Nanobody substitutions against a bacterial SPASM domain-containing protein

The target is a bacterial SPASM domain-containing protein, of which the sequence below may be a single domain. Its site comprises helices from the middle and the C-terminal end of the chain, together with neighbouring loop residues.

Target sequence: MVLGDPATEYPSLYRHSNLLDHHPVSAVVPVRPGFLKAVKVAVSLDFAVRLDIGQPDPLLIEELLATLDFYLHQPSVGQPIEFFHGTLLGFYHDQPLSLWTVLGEEPQAVRFVADDGVESGYGRLATTDFAPTIEPMADFESLLDRVLATAQECRNCEFLHSCSGYFKWPLADYDCAGVKRVFGQVRTAALDLRRDIEAARA

Starting nanobody: EVQLVESGGGLVQPGGSLRLSCTASGMFSGAIAMGWYRQAPGNQRELAATIFRGGFKIYADSVKGRFTISRDKNTVYLQMNSLKPEDTAVYYCHLSLFPGGTTSTSYWGQGTQVTVSS

Predicted starting complex, target first:
Amino acid sequence: MVLGDPATEYPSLYRHSNLLDHHPVSAVVPVRPGFLKAVKVAVSLDFAVRLDIGQPDPLLIEELLATLDFYLHQPSVGQPIEFFHGTLLGFYHDQPLSLWTVLGEEPQAVRFVADDGVESGYGRLATTDFAPTIEPMADFESLLDRVLATAQECRNCEFLHSCSGYFKWPLADYDCAGVKRVFGQVRTAALDLRRDIEAARA
Amino acid sequence: EVQLVESGGGLVQPGGSLRLSCTASGMFSGAIAMGWYRQAPGNQRELAATIFRGGFKIYADSVKGRFTISRDKNTVYLQMNSLKPEDTAVYYCHLSLFPGGTTSTSYWGQGTQVTVSS
Repeated sequence: MVLGDPATEYPSLYRHSNLLDHHPVSAVVPVRPGFLKAVKVAVSLDFAVRLDIGQPDPLLIEELLATLDFYLHQPSVGQPIEFFHGTLLGFYHDQPLSLWTVLGEEPQAVRFVADDGVESGYGRLATTDFAPTIEPMADFESLLDRVLATAQECRNCEFLHSCSGYFKWPLADYDCAGVKRVFGQVRTAALDLRRDIEAARA
Repeated sequence: EVQLVESGGGLVQPGGSLRLSCTASGMFSGAIAMGWYRQAPGNQRELAATIFRGGFKIYADSVKGRFTISRDKNTVYLQMNSLKPEDTAVYYCHLSLFPGGTTSTSYWGQGTQVTVSS
């Protein structure tokens, strides 16, 4: 189930909550001003959540950090909240998963169908500004090489293996300072949790 | 404060089964992980199984394929099948939560004895 504007569309989750009685359902929540309320409602109804993050501005970074705080501290979260869940586990195991994989946008593993019925593997990369010059987009490593060729920030980024250049699309000059704060807090939580769980053997 | 109430321990023959349960209650600010540790006499306490928020599970190598962890809200279960004498231990319910920020805190049950007679 995909929300458009989370601040105004979150009530639709109540209309579809009966679907959860029979099988698990994911709510895709766009990261736009006010999205935290939609996440809280989705969690209260036991939806899995997938954040459609885009390239958040500094105010949205603060709301993302508040949403991470909610994720870490909310009792009874029975379903994942992605970006956070897969990233946390990646840091916990010291085996990072690419954010493209965590968010279900990995080109070689996922197909997208446009309104005209044309199938692609590009997802967020299928905008007019990034209309594929590479078809098929089955070579994720080639995509990553292109990002790294244009984004020196990624080459020196401590989160390269978790992010894989995800936040450099569609605008390659996006300033990652905010999303690095989010990654840093997730990493701190994961490593502290790992220490706590593994040290509890005494 | 968090209270952990364990049940399901006991005496069983090799090859038998037991099901442990643990319910968390009190001033409970969401557990990121709930699970079971065990301590045999003379040994250090070791992880048996844990389940993360969102359903990801970790098992010790010694119990993989025989133990199954599951969680229903504030209750965690450990289904123990094909029990062996080396599974004899006190089993402790454990949870980790973030009371605030990114620092985790552990809580422990009082333990329940599992004895597998040889």

All structures are models, and every effect on binding is computed from them rather than measured. Numbering is sequential along each chain, without an antibody numbering scheme. Substitutions always refer to the binder, which initially meets the target through its three CDR loops and part of its framework.

Step 1. With methionine in place of Phe52 (CDR2) and lysine in place of Ser104 (CDR3), the binder is predicted to prove far inferior. Phe52 packs against target Leu89, Tyr92, Leu193 and Ile197, and Ser104 hydrogen-bonds to target Asp192. The variant has no reliable pose. Methionine may fill the hydrophobic patch less well than a ring, or lysine may be too long despite its complementary charge. The starting design stays.

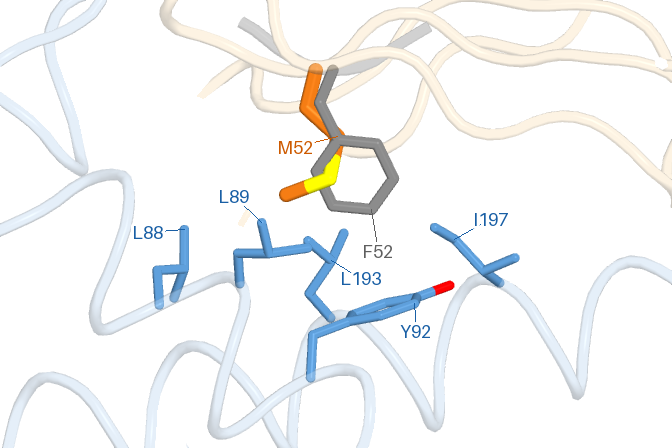
Methionine in place of Phe52 near target Leu89, Tyr92, Leu193 and Ile197, with the old side chain gray, the new one orange and target residues blue. These views use one predicted model apiece and draw its polar contacts as dashes; the discussion ignores those that don't recur across predictions.

Step 2. Arginine in place of Phe28, threonine in place of Ser29, glutamate in place of Ile58 and alanine in place of Gly101 sharply weaken predicted affinity. The two CDR1 residues only graze the target, whereas Ile58 (CDR2) rests on target Tyr92 and the Gly101 backbone (CDR3) hydrogen-bonds to target His73. No dependable model of the complex emerges, so the cause is unresolved and the set is dropped.

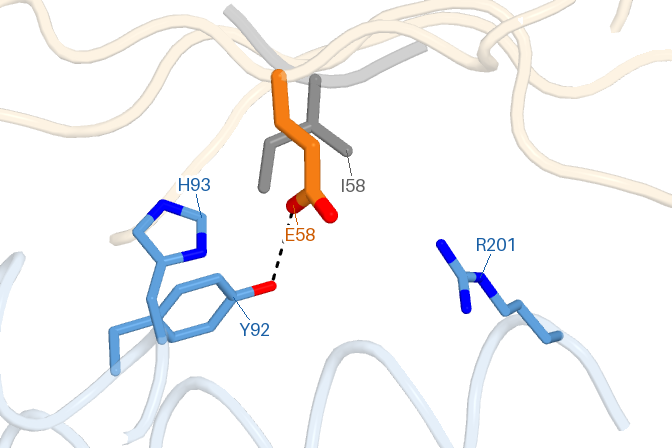
Glutamate in place of Ile58, with target Tyr92, His93 and Arg201.

Step 3. With valine in place of Phe56 (CDR2) and asparagine in place of Thr103 (CDR3), computed affinity falls steeply. Phe56 lies against target Leu89 and His93, while Thr103 hardly reaches target Asp192. The variant cannot be placed with confidence and is discarded. Valine may be too short to replace the ring, although its effect is not isolated.

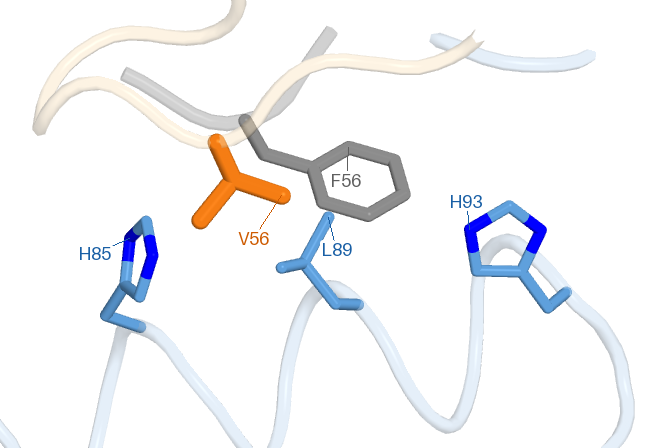
Valine in place of Phe56, with target His85, Leu89 and His93.

Step 4. With tyrosine in place of Phe56 and serine in place of Gly100 (CDR3), the binder is expected to prove superior. Tyrosine retains the packing on target Leu89 and His93 and adds a hydrogen bond to His93, plausibly through its hydroxyl. Ser100, like the glycine, only brushes target His73, and binder Ser104 loses its bond to the target Asp192 backbone. Tyrosine is the likelier contributor, and both substitutions enter the best design so far.

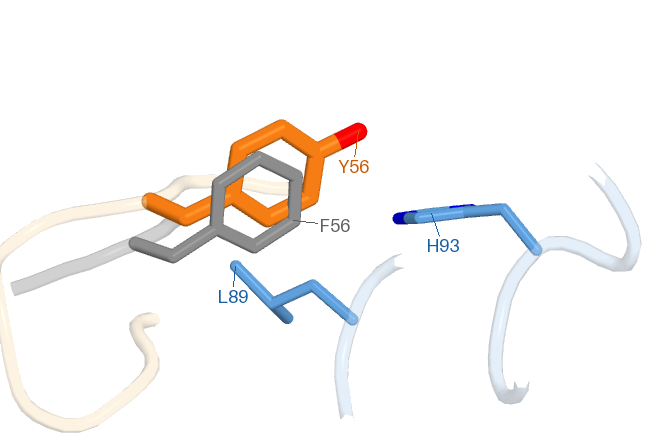
Tyrosine in place of Phe56, with target Leu89 and His93.

Step 5. Leucine in place of Ala31 (CDR1) and glutamate in place of Ile58 greatly weaken modelled affinity. Ala31 has no stable contact, and Ile58 offers a nonpolar surface to target Tyr92. Without a reliable pose for the variant, the contacts cannot explain the result. The step 4 design is kept.

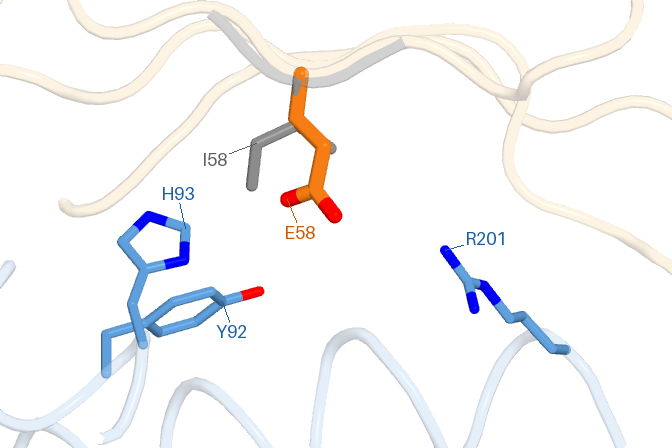
Glutamate in place of Ile58, laid onto the earlier design's pose, with target Tyr92, His93 and Arg201.

Step 6. With tryptophan in place of Arg53, alanine in place of Ile58, methionine in place of Phe98 and phenylalanine in place of Ser104, predicted affinity drops sharply. Arg53 (CDR2) hydrogen-bonds to the backbone of target Tyr71 and Val77, and Phe98 (CDR3) packs on target Leu72 and Ala189. Ile58 contacts target Tyr92, and Ser104 now bonds to target Asp192 and Asp196. The variant disturbs all these positions at once, lacks a credible pose and is set aside.

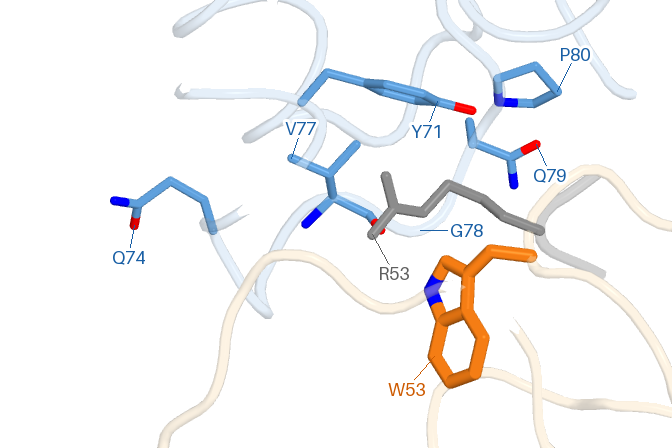
Tryptophan in place of Arg53, laid onto the earlier design's pose, with target Tyr71, Gln74 and Val77 through Pro80.

Step 7. With aspartate in place of Gly30 (CDR1) and tryptophan in place of Phe52, the binder is predicted to be much poorer. Asp30 packs on target Pro75, which glycine only grazes. Trp52 keeps target Leu89, Tyr92 and Leu193 but exchanges Ile197 for Leu88. Binder Arg53 loses its backbone bond to target His85, while Ser104 regains its bond to the Asp192 backbone. The larger ring may displace CDR2, or CDR1 may miss the flexibility of glycine. Neither substitution is retained.

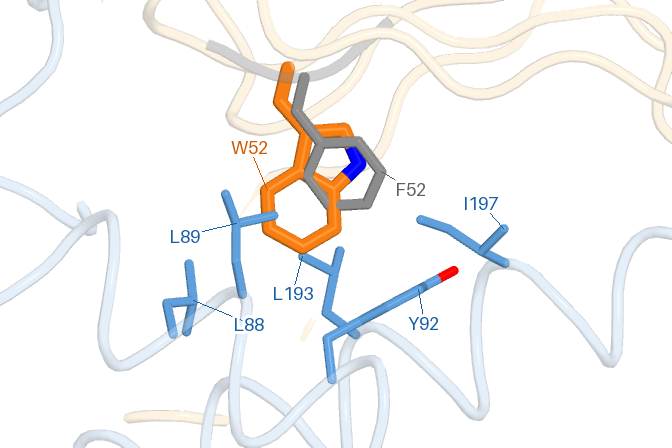
Tryptophan in place of Phe52, with target Leu88, Leu89, Tyr92, Leu193 and Ile197.

Step 8. Methionine in place of Tyr56, valine in place of Ile58, leucine in place of Thr102 and glutamine in place of Ser106 severely weaken expected affinity. Tyr56 bonds to target His93, and Ile58 touches target Tyr92. In CDR3, Thr102 fits against target Gln185, Thr188 and Ala189, and Ser106 bonds to target Asp196. The variant's placement is uncertain, and it is dropped. Lost hydroxyl bonds or crowding in CDR3 could be responsible.

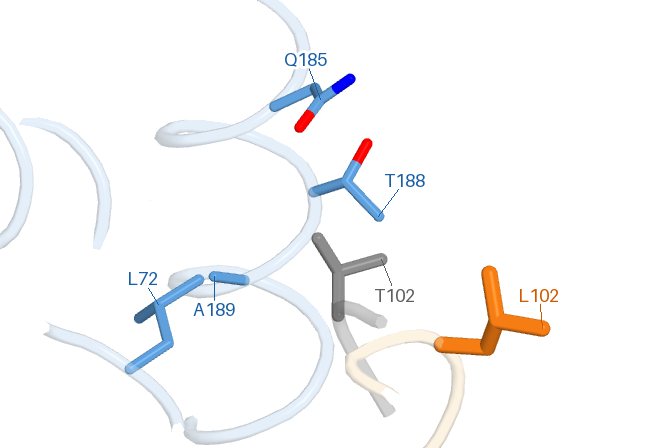
Leucine in place of Thr102, with target Leu72, Gln185, Thr188 and Ala189.

Step 9. With isoleucine in place of Phe28 and threonine in place of Ser104, computed affinity rises. Ile28 makes less contact with target Pro75 than the ring does. Thr104 keeps the backbone bond to target Asp192 and the packing on Asp192, Leu193 and Asp196, while its side-chain bond moves from Asp196 to Asp192. Binder Arg53 loses its bond to target His85. Threonine may hold the hydroxyl more rigidly, but the contacts show no clear source of the gain. Both substitutions carry forward.

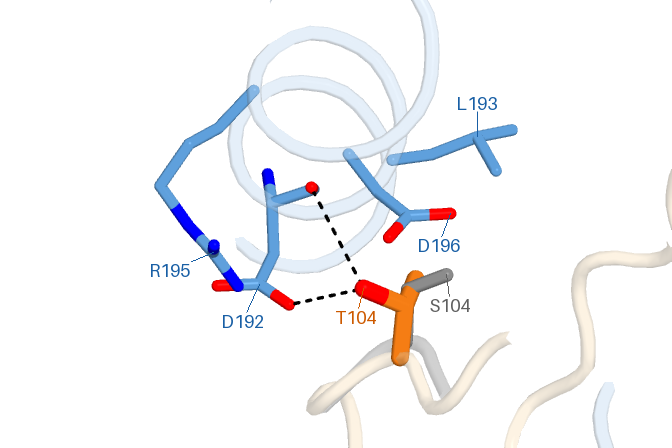
Threonine in place of Ser104, with target Asp192, Leu193, Arg195 and Asp196.

Step 10. With leucine in place of Tyr56 and leucine in place of Gly101, the binder is expected to prove far inferior. No trustworthy pose results. Leu56 cannot reproduce the tyrosine's hydrogen bond to target His93, and a side chain at 101 may disturb the backbone that bonds to target His73. The step 9 design stands.

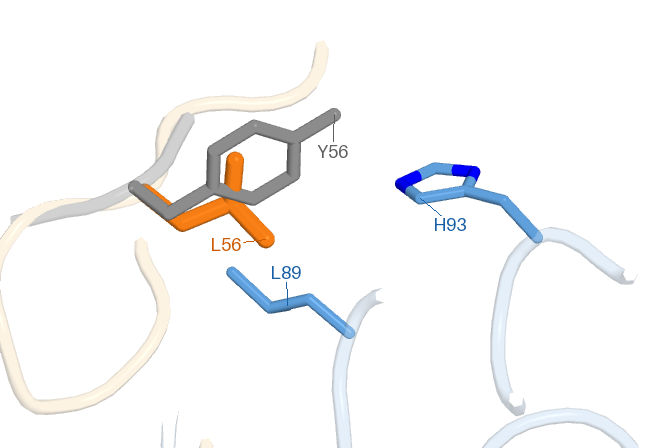
Leucine in place of Tyr56, laid onto the earlier design's pose, with target Leu89 and His93.

Step 11. Threonine in place of Gly101 and serine in place of Thr104 strongly weaken predicted affinity. The variant has no dependable pose and is discarded. Serine at 104 already bonds to target Asp192 in earlier designs, so suspicion falls on position 101. Alanine, leucine and threonine there all accompany large losses, suggesting that the approach to target His73 needs glycine's small size or backbone freedom.

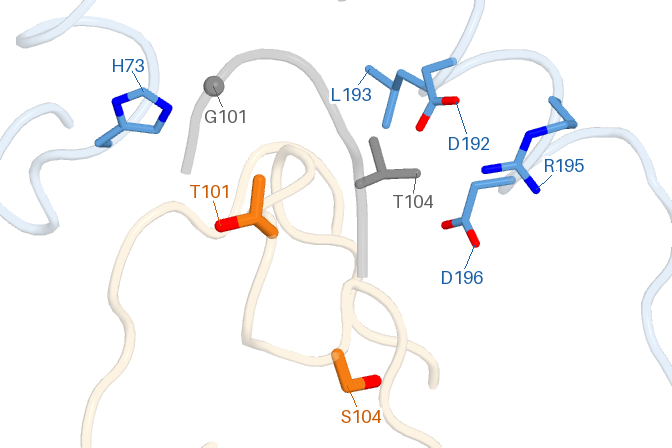
Serine in place of Thr104 and threonine in place of Gly101, laid onto the earlier design's pose, with target His73, Asp192, Leu193 and Asp196.

Step 12. With glutamine in place of Ser29, isoleucine in place of Phe52, asparagine in place of Ser96 and threonine in place of Ser100, modelled affinity falls substantially. Ile52 keeps only target Leu89, losing Tyr92, Leu193 and Ile197. Asn96 (CDR3) preserves serine's bond to target Asp196 and adds packing on Leu193, while positions 29 and 100 remain peripheral. Reduced packing at 52 is the likeliest cause, and the set is dropped.

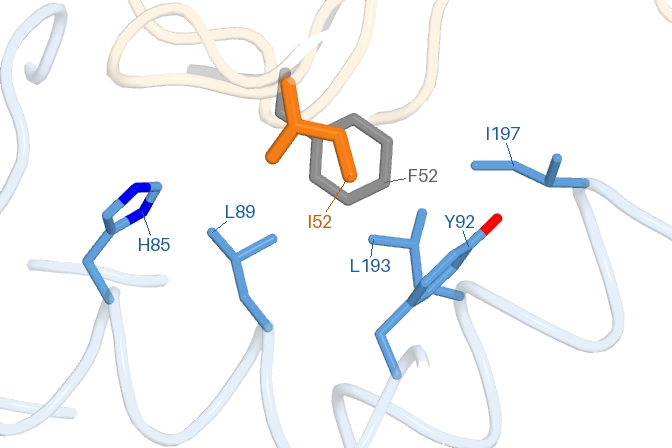
Isoleucine in place of Phe52, with target Leu89, Tyr92, Leu193 and Ile197.

Step 13. With leucine in place of Ala31 and phenylalanine in place of Ile32, the binder is predicted to prove superior. In CDR1, Ile32 reaches only target Leu193, whereas Phe32 also packs on Tyr71, Leu72 and Leu88. Leu31 just brushes target Gln74. Binder Arg45 and His94 gain contact with target Ala200, and Arg53 trades a bond to the target Val77 backbone for one to that of Leu72. The ring probably fills hydrophobic space that isoleucine leaves open. Both substitutions join the best design so far.

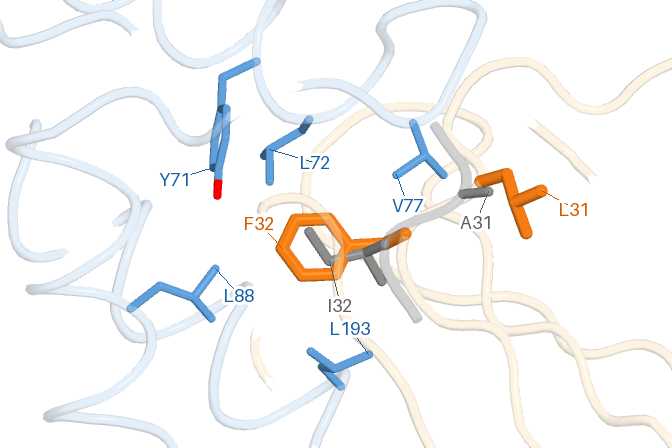
Phenylalanine in place of Ile32 and leucine in place of Ala31, with target Tyr71, Leu72, Leu88 and Leu193.

Step 14. Leucine in place of Phe52, arginine in place of Ser100, glutamate in place of Thr102 and glycine in place of Ser106 greatly weaken computed affinity. Leu52 retains target Leu193 but loses Leu89 and Tyr92. Glu102 leaves the surface formed by target Gln185, Thr188 and Ala189, and Gly106 gives up the bond to target Asp196. Binder Phe32 also loses target Tyr71, and the new Ala200 contacts disappear. These losses apparently outweigh the packing of Arg100 on target His73, and the step 13 design remains.

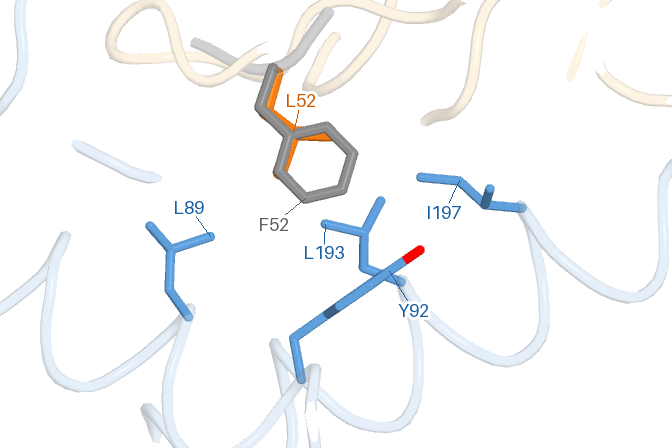
Leucine in place of Phe52, with target Leu89, Tyr92, Leu193 and Ile197.

Step 15. With glutamate in place of Ile58, valine in place of Ser96, serine in place of Leu97 and arginine in place of Thr103, predicted affinity rises. Glu58 replaces packing on target Tyr92 with a hydrogen bond. Val96 exchanges a bond to target Asp196 for packing on Leu193 and Asp196. In CDR3, Ser97 makes no lasting contact and Arg103 only skims target Asp192. Binder Ile28 and Leu31 gain backbone bonds with target Ser76, although Gly30, Phe52 and Arg53 lose contacts with target His73, Leu89 and Leu72, respectively. All four substitutions are kept, with no single one credited. The design now includes both substitutions from step 5, so their effect appears to depend on the surrounding sequence.

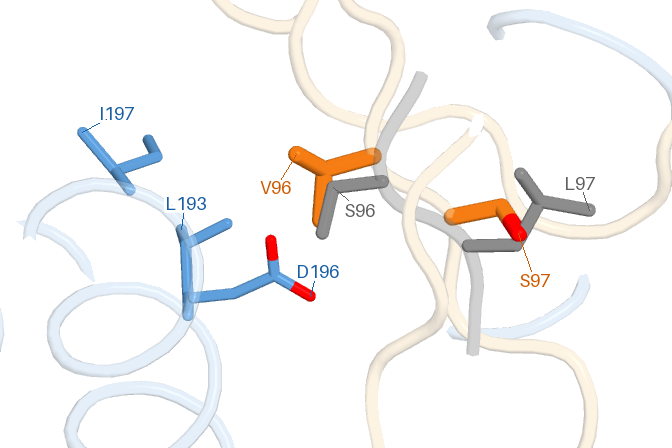
Valine in place of Ser96 and serine in place of Leu97, with target Leu193, Asp196 and Ile197.

Step 16. With valine in place of Phe52 and leucine in place of Phe98, the binder is expected to be far weaker. The variant has no reliable pose and is discarded. Phe52 covers target Tyr92, Leu193 and Ile197, and Phe98 covers target Leu72 and Ala189. The smaller aliphatic side chains probably leave one or both patches underfilled.

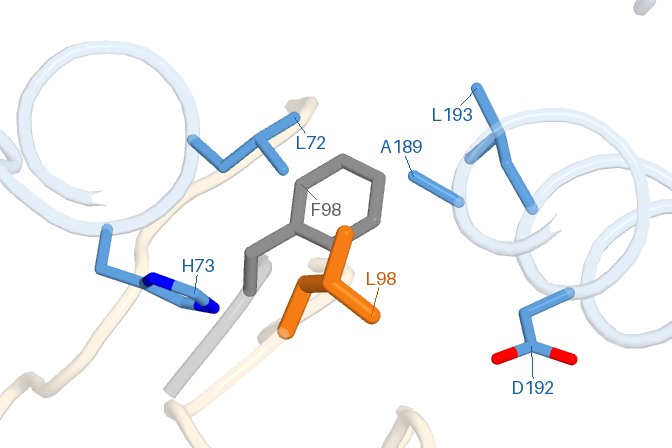
Leucine in place of Phe98, with target Leu72, His73, Ala189 and Leu193.

The overall best is the step 15 design, which accumulates the substitutions of steps 4, 9, 13 and 15. It is predicted to bind far better than the starting nanobody, and its interface is modelled with confidence.

Final nanobody: EVQLVESGGGLVQPGGSLRLSCTASGMISGLFAMGWYRQAPGNQRELAATIFRGGYKEYADSVKGRFTISRDKNTVYLQMNSLKPEDTAVYYCHLVSFPSGTRTTSYWGQGTQVTVSS

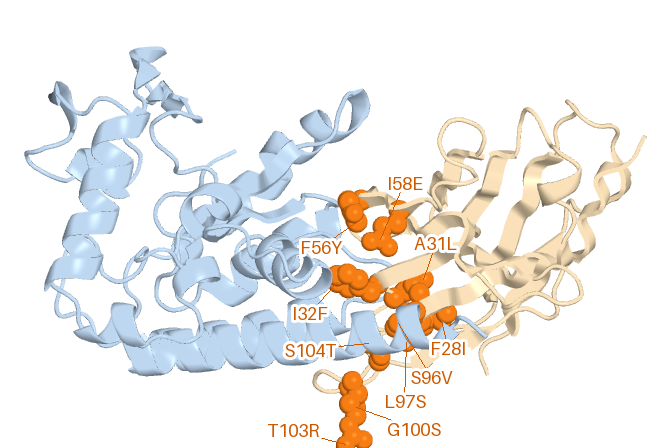
The final complex, with the target pale blue, the binder pale orange and side chains that differ from the start as orange spheres.

For this target, the predictions favor aromatic packing on the helices, surrounded by hydrogen bonds. Binder Phe32 and Phe52, supported by Val96, converge on target Leu193, while Phe98 covers target Leu72 and Ala189. At the edge, binder Tyr56 and Glu58 supply polar partners for target His93 and Tyr92. Small hydroxyl side chains suit positions 104 and 106 opposite target Asp192 and Asp196, and a compact threonine suits 102. Binder Arg53 and the CDR1 backbone engage the target loop from Gln74 to Gln79, Gly101 bonds to target His73, and framework Tyr37, Arg45 and Trp108 meet the target's C-terminal end.

The predictions argue against replacing Phe52 with either an aliphatic residue or tryptophan, removing the ring at 56 or 98, adding a side chain at 101, or lengthening those at 102 and 104. Every step combines substitutions, so these preferences are inferences, best supported at positions 52, 56 and 101, where several different replacements agree.